Side-chain substitutions in a nanobody against a multi-ubiquitin domain-containing protein

The target is a multi-ubiquitin domain-containing protein, represented by this sequence: MKKNFTVIINGEPKEVEKRDYSFQEIVTLAYGSYDDSQKSYTMVSTLKNDKGEKHSRDYSFGDSIKMKEGMRINVDSTNRS

The starting nanobody, numbered sequentially rather than by an antibody scheme, is: EVQLVESGGGVVQPGGSLRLSCVASRISVSRSIMAWYRQTPGNQRDWLATILSDGTTNYADSVKGRFTVSRDNAKNTVYLQMNSLRPEDTALYYCRDLIGDYWGQGTLVTVSS

Folding the sequences together gives this model.
Amino acid sequence: MKKNFTVIINGEPKEVEKRDYSFQEIVTLAYGSYDDSQKSYTMVSTLKNDKGEKHSRDYSFGDSIKMKEGMRINVDSTNRS
Amino acid sequence: EVQLVESGGGVVQPGGSLRLSCVASRISVSRSIMAWYRQTPGNQRDWLATILSDGTTNYADSVKGRFTVSRDNAKNTVYLQMNSLRPEDTALYYCRDLIGDYWGQGTLVTVSS
């Protein structure tokens, strides 16, 4: 049984464990750190079904993300004003 | 419609350098997540580098230290500077807007003596 999924975070393939991940864990995978004092993060996941149809979901701080094989996650960052 | 147009590919000797350009229209590269990929015949497209809205960059291990992604927001253009090129870097190179999921047409890089 495969213990890890491959997900695509900001274009980069990453091996992740077969478990739910917190918003902060995903931001850390994307950036190497999490800094909510100076940064504002946006997070969108996309997964294609067997027919090629995209299913997208937005996430916020406090959310849990269920990892799935081949899921794409885009995490963007902007400076807090 | 969003368009991404790559250019700068060509033939170069091993050890040489090239700079690829990706000019975007109808999106702003400064407010998107942009990436470079490459593809050899019979293989999937391999991720190379990503530049984020805040300018943070990440690289695949195979190109880290040799390739640099950058952008010029005034020209709405993303660049890939490729140094110390090797024959195995021969591929069709694509830029991609990760937020909109748009691809360019690709530009061919051949590293051969």
């Amino acid at each position: 049984m495969k213990k890890n999924f491959t997900v695509i975070i900001n274009g980069e393939p990453k091996e992740v464990e077969k478990r739910d991940y917190s918003f902060q864990e995903i931001v850390t995978l994307a950036y190497g750190s999490y800094d909510d004092s100076q940064k504002s993060y946006t997070m969108v996941s996309t997964l294609k079904n067997d027919k090629g149809e995209k299913h997208s979901r937005d996430y916020s701080f406090g959310d849990s993300i269920k990892m799935k094989e081949g899921m794409r996650i885009n995490v963007d960052s902007t400076n807090r004003s | 419609e969003v368009q991404l147009v790559e250019s700068g590919g060509g033939v170069v000797q091993p050890g040489g350098s090239l700079r690829l350009s990706c000019v975007a229209s109808r999106i702003s590269v400064s407010r998107s997540i942009m990436a470079w990929y490459r593809q050899t015949p019979g293989n999937q497209r391999d991720w190379l580098a990503t530049i984020l809205s805040d300018g943070t960059t990440n690289y695949a291990d195979s190109v880290k230290g040799r390739f640099t992604v950058s952008r010029d927001n005034a020209k709405n253009t993303v660049y890939l500077q490729m140094n110390s090129l090797r024959p195995e870097d021969t591929a069709l190179y694509y830029c991609r807007d990760l937020i909109g999921d748009y691809w360019g047409q690709g530009t061919l890089v051949t590293v051969s003596s």

All structures and binding outcomes here are predictions, unsupported by experimental measurement.

The first design puts serine in place of the nanobody's Asp54, a CDR2 residue that forms a salt bridge with target Lys39 and a hydrogen bond with target Ser77. Relative to the starting nanobody, the initial reference, this is expected to reduce affinity sharply. No reliable binding mode emerges, plausibly because short, neutral serine cannot replace the charge pair.

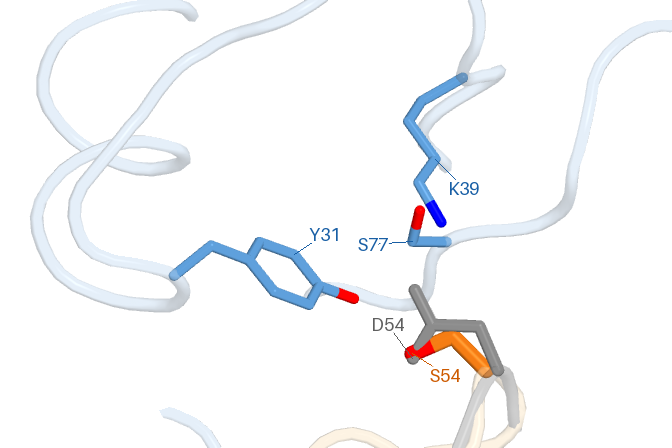
Serine (orange) in place of Asp54 (gray), overlaid on the reference pose beside target Tyr31, Lys39 and Ser77 (blue). Throughout, dashed lines are the polar contacts of just the one model drawn; some don't hold up in repeat predictions, and the text doesn't count them.

Next, arginine replaces Ile33 in CDR1, which lies against target Asn74 and Asp76, and valine replaces Leu52 in CDR2, which touches target Asn10 and Tyr31. A large loss of affinity is expected. The complex cannot be modelled with confidence. Arginine may fit poorly where a compact hydrophobic group sat, although this design does not separate the mutations.

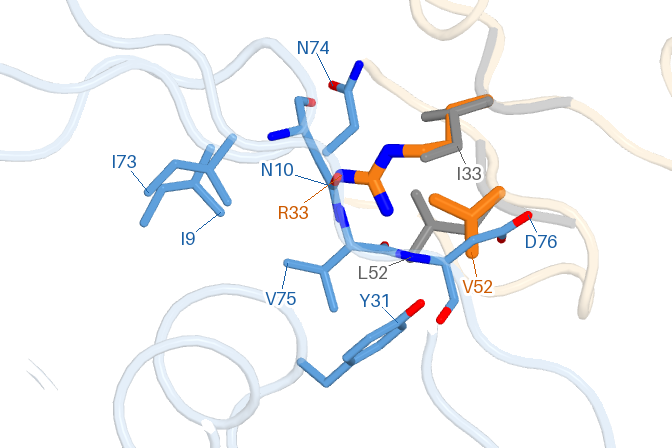
Arginine in place of Ile33 and valine in place of Leu52, overlaid on the reference pose near target Asn10, Tyr31, Asn74 and Asp76.

Another CDR2 pair is aspartate in place of Thr50, which hydrogen-bonds to the backbone of target Asn10, and serine in place of Thr56, which rests on target Tyr31. Together they are expected to reduce affinity greatly, and the nanobody's placement becomes uncertain. A charge against the target backbone or a missing methyl group beside the ring could be responsible.

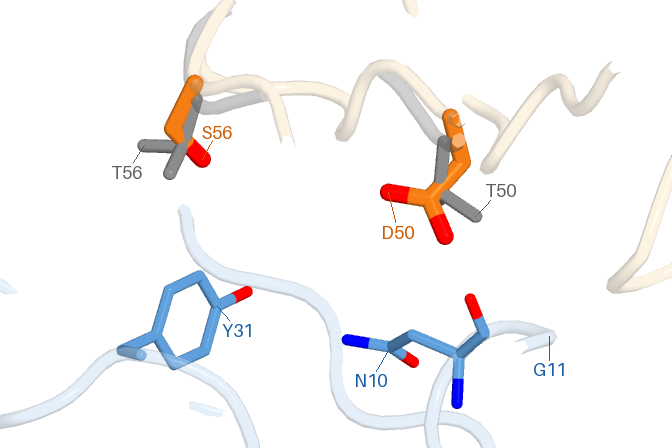
Aspartate in place of Thr50 and serine in place of Thr56, overlaid on the reference pose near target Asn10, Gly11 and Tyr31.

In CDR3, serine takes the place of Arg96, which sits close to target Arg72. The mutation is expected to enhance affinity, and this design becomes the reference. Ser96 makes no persistent contact with the target, so the benefit probably comes from relieving repulsion between positive charges.

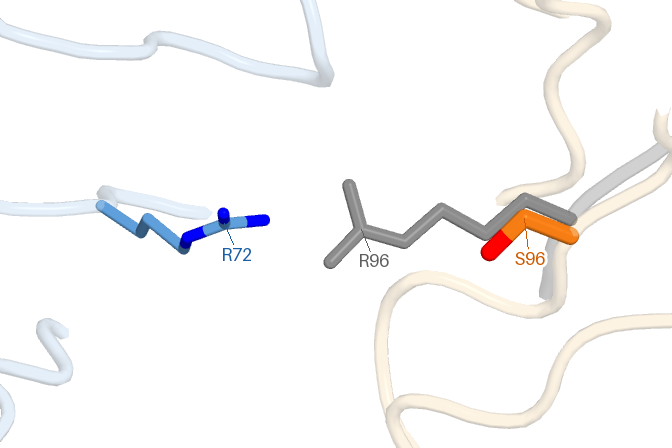
Serine in place of Arg96, with target Arg72.

The following design has arginine in place of CDR2 Ser53, which hydrogen-bonds to target Asp76, and aspartate in place of Thr56, the neighbour of target Tyr31. Affinity is expected to fall steeply. Yet Arg53 forms a salt bridge with target Asp76, Asp56 forms one with target Lys39, and nanobody Tyr37 and Leu98 reach target Gly11. Meanwhile, nanobody Trp47 loses its packing against target Pro13, as do Thr50 and Leu52 against target Asn10. The new charge pairs, which must compete with water, may not repay that loss of fit.

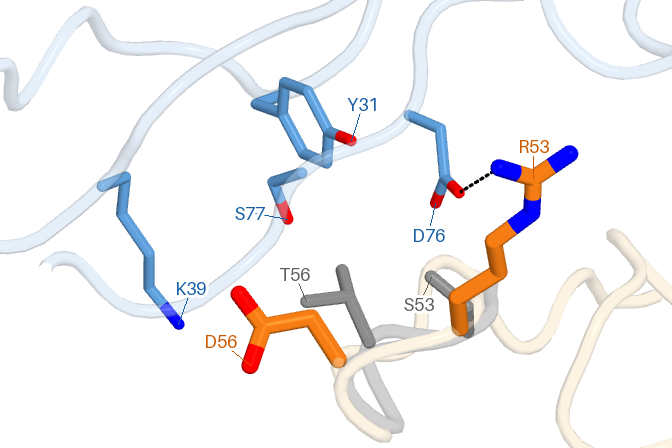
Arginine in place of Ser53 and aspartate in place of Thr56, with target Tyr31, Lys39 and Asp76.

Isoleucine then stands in place of Ser96, which has no stable partner on the target. Expected affinity is essentially unchanged, and the reference keeps serine. Ile96 also lacks a partner, though nanobody Leu98 now touches target Gly11. Being uncharged seems to matter more here than size.

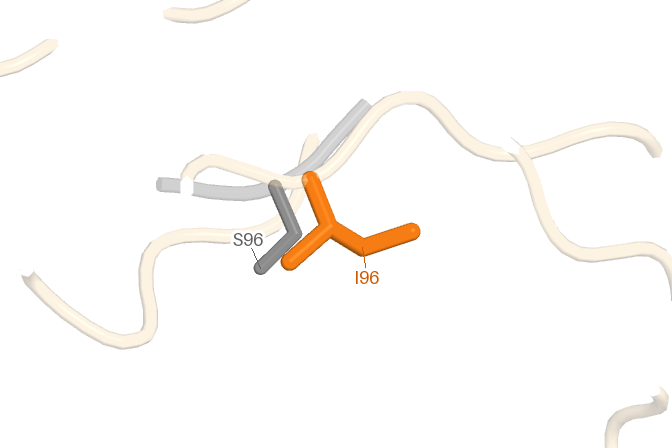
Isoleucine in place of Ser96, with no target residue near enough to show.

Glutamate is introduced in place of Ile33, which in the current reference contacts target Asn10, Asn74 and Asp76. This is expected to reduce affinity severely, and it yields no dependable complex. The likely cost is lost packing combined with a negative charge beside target Asp76.

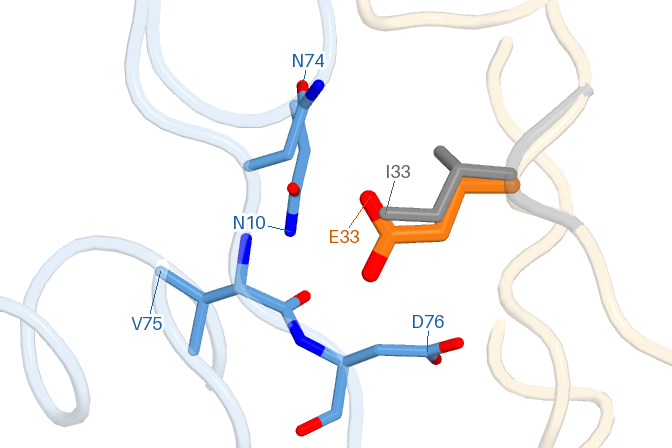
Glutamate in place of Ile33, overlaid on the reference pose near target Asn10, Asn74 and Asp76.

Leu98 in CDR3 leans on target Asn10 and makes a backbone hydrogen bond to target Asn74. With arginine in its place, much lower affinity is expected. The binding geometry is unresolved, but the mutation may return a positive charge to the vicinity of target Arg72.

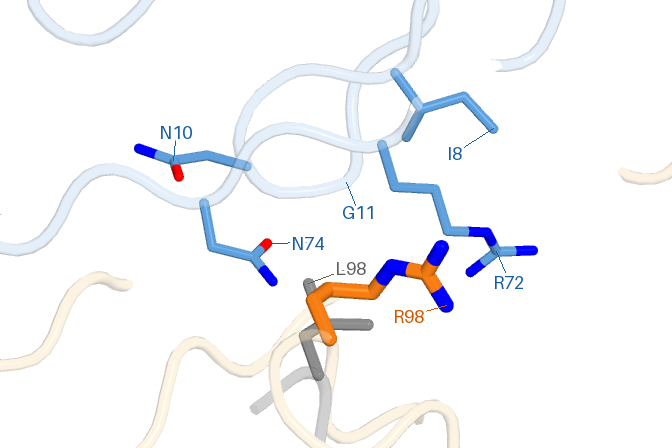
Arginine in place of Leu98, with target Asn10, Arg72 and Asn74.

Methionine in place of Leu52 alters a side chain that touches target Asn10 and Tyr31. It is expected to enhance affinity substantially, and Met52 joins Ser96 in the reference. Methionine keeps only the contact with target Tyr31. Its flexible chain may settle more comfortably against the ring, but the contacts alone do not explain so large a gain.

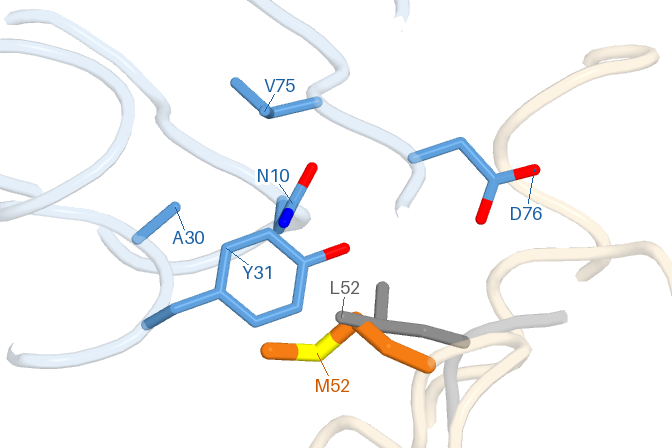
Methionine in place of Leu52, with target Asn10, Ala30 and Tyr31.

On this background, isoleucine again replaces Ser96, which still has no lasting target contact. No appreciable change in affinity is expected, so the reference stands. As before, Ile96 finds no partner and nanobody Leu98 gains contact with target Gly11, suggesting that the extra bulk is simply tolerated.

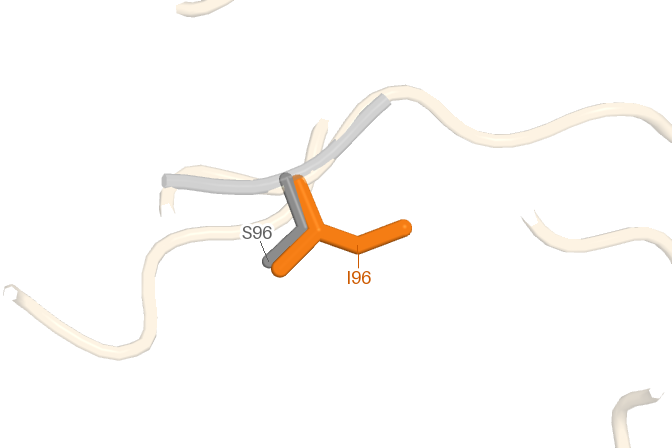
Isoleucine in place of Ser96 in the Met52 nanobody, with no target residue close enough to draw.

The next design combines methionine in place of Ile33, which meets target Asn10, Asn74 and Asp76, with serine in place of CDR3 Asp101, which forms a salt bridge with target Lys54. The pair is expected to reduce affinity markedly. Met33 lies along target Asn74, Val75 and Asp76, and Ser101 hydrogen-bonds to target Lys54 and Arg72. The nanobody also shifts, and its Asn58 loses a hydrogen bond to the backbone of target Ala30. Either the altered seating or the missing charge could account for the result.

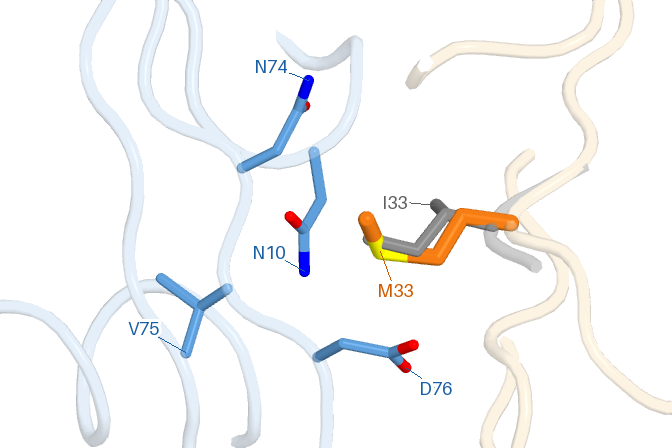
Methionine in place of Ile33, with target Asn10, Asn74, Val75 and Asp76.

Thr57 in CDR2 does not steadily engage the target. Isoleucine in its place is expected to leave affinity about the same and is not carried forward. It makes no lasting contact either, which probably explains the indifference.

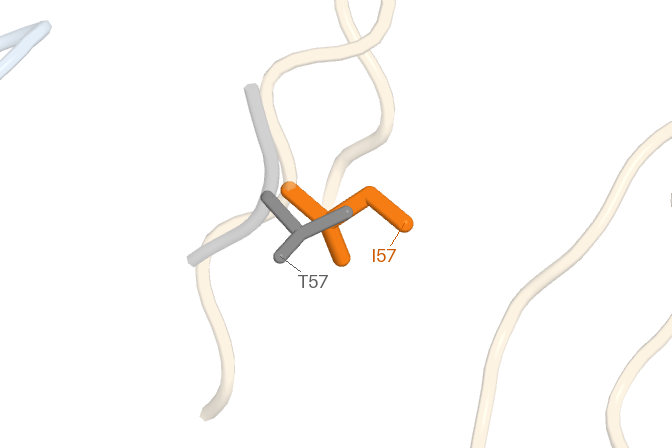
Isoleucine in place of Thr57, with no target residue near enough to show.

Threonine in place of Asp101 changes the partner of target Lys54 on its own. A large reduction in affinity is expected, and no convincing bound arrangement is found. Taken with the earlier serine design, this suggests that a hydroxyl group is a poor substitute for the negative charge.

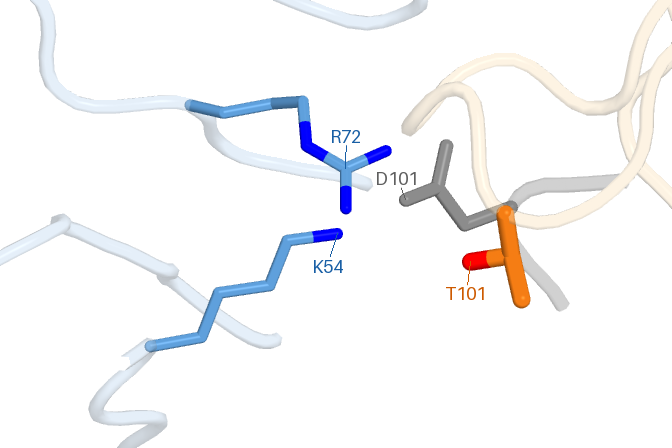
Threonine in place of Asp101, overlaid on the reference pose near target Lys54 and Arg72.

Valine in place of Met52, which contacts target Tyr31, is then paired with isoleucine in place of the unengaged Ser96. This design is expected to enhance affinity, and both mutations enter the reference. Val52 stays against target Tyr31, while Ile96 remains without a partner. Nanobody Ser53 gains a backbone hydrogen bond to target Asp76, and Asp54 gains a backbone-to-backbone bond with target Ser77 and packing against target Thr78, although Asn58 loses its bond to target Ala30. Since Ile96 alone is neutral, valine is the likelier cause, perhaps because its smaller size lets CDR2 approach the target strand. By inference, Arg33 is the main liability in the earlier design containing Val52.

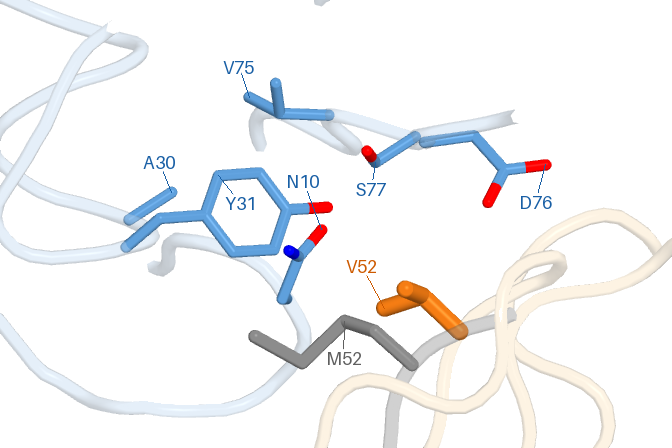
Valine in place of Met52, with target Tyr31, Asp76 and Ser77.

A further design puts phenylalanine in place of Ser53, which bonds to target Asp76, and glutamate in place of Asp54, which engages target Lys39, Ser77 and Thr78. Expected affinity drops heavily, with no trustworthy model of the complex. The negative charge is preserved, so added bulk or length at either position may disrupt the close fit.

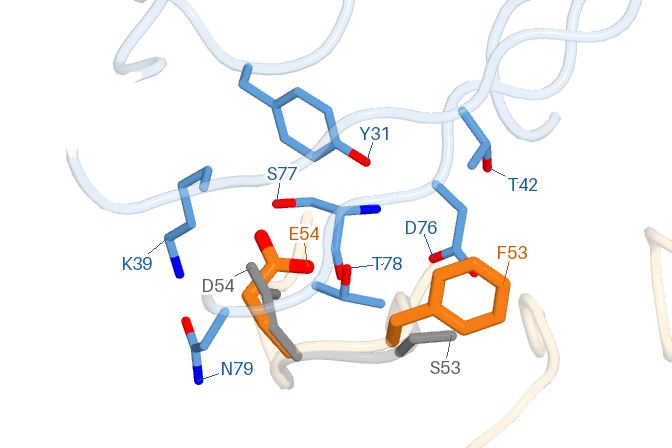
Phenylalanine in place of Ser53 and glutamate in place of Asp54, overlaid on the reference pose near target Lys39, Asp76, Ser77 and Thr78.

Arginine again takes the place of Leu98, which still touches target Asn10 and bonds through its backbone to target Asn74. It is expected to reduce affinity strongly. Arg98 retains those contacts, touches target Gly11 and adds a hydrogen bond to Asn74, but it lies near target Arg72, and nanobody Ile99 loses its packing against target Asn74. Repulsion and lost packing probably outweigh the additions.

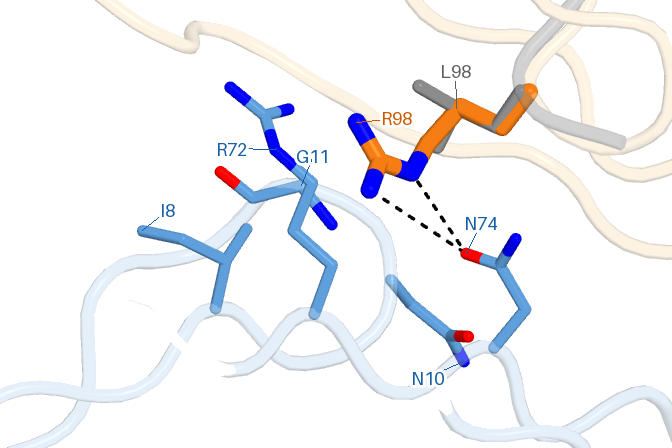
Arginine in place of Leu98, with target Asn10, Gly11, Arg72 and Asn74.

The best design overall carries valine in place of Leu52 and isoleucine in place of Arg96, and its expected affinity is far higher than that of the starting nanobody. Its sequence is: EVQLVESGGGVVQPGGSLRLSCVASRISVSRSIMAWYRQTPGNQRDWLATIVSDGTTNYADSVKGRFTVSRDNAKNTVYLQMNSLRPEDTALYYCIDLIGDYWGQGTLVTVSS

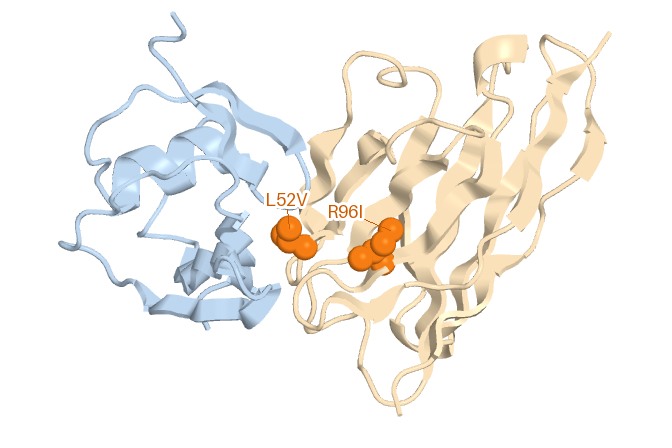
The final complex, with the target pale blue, the nanobody pale orange and the side chains that differ from the start as orange spheres.

The predictions favor a binder that fits closely along the target strand from Asn74 to Thr78. In the confidently modelled final interface, this fit comes from the nanobody's hydrophobic Ile33, Leu98 and Ile99, its small polar Ser53 and its short acidic Asp54, which also pairs with target Lys39. Nanobody Tyr37, Trp47, Thr50 and Asn58 hold the target segment from Asn10 to Pro13, though none is tested alone. Nanobody Val52 and Thr56 cover target Tyr31, with valine or methionine preferred to leucine at position 52.

Opposite target Lys54 and Arg72, the predictions favor a negative charge at nanobody position 101 and an uncharged residue at 96. They disfavor arginine at 96 or 98, charge at 33 and, less certainly because the mutations come in pairs, larger side chains at 53 and 54 or aspartate at 50 and 56. Extra salt bridges and hydrogen bonds appear to be a poor trade when existing packing is lost.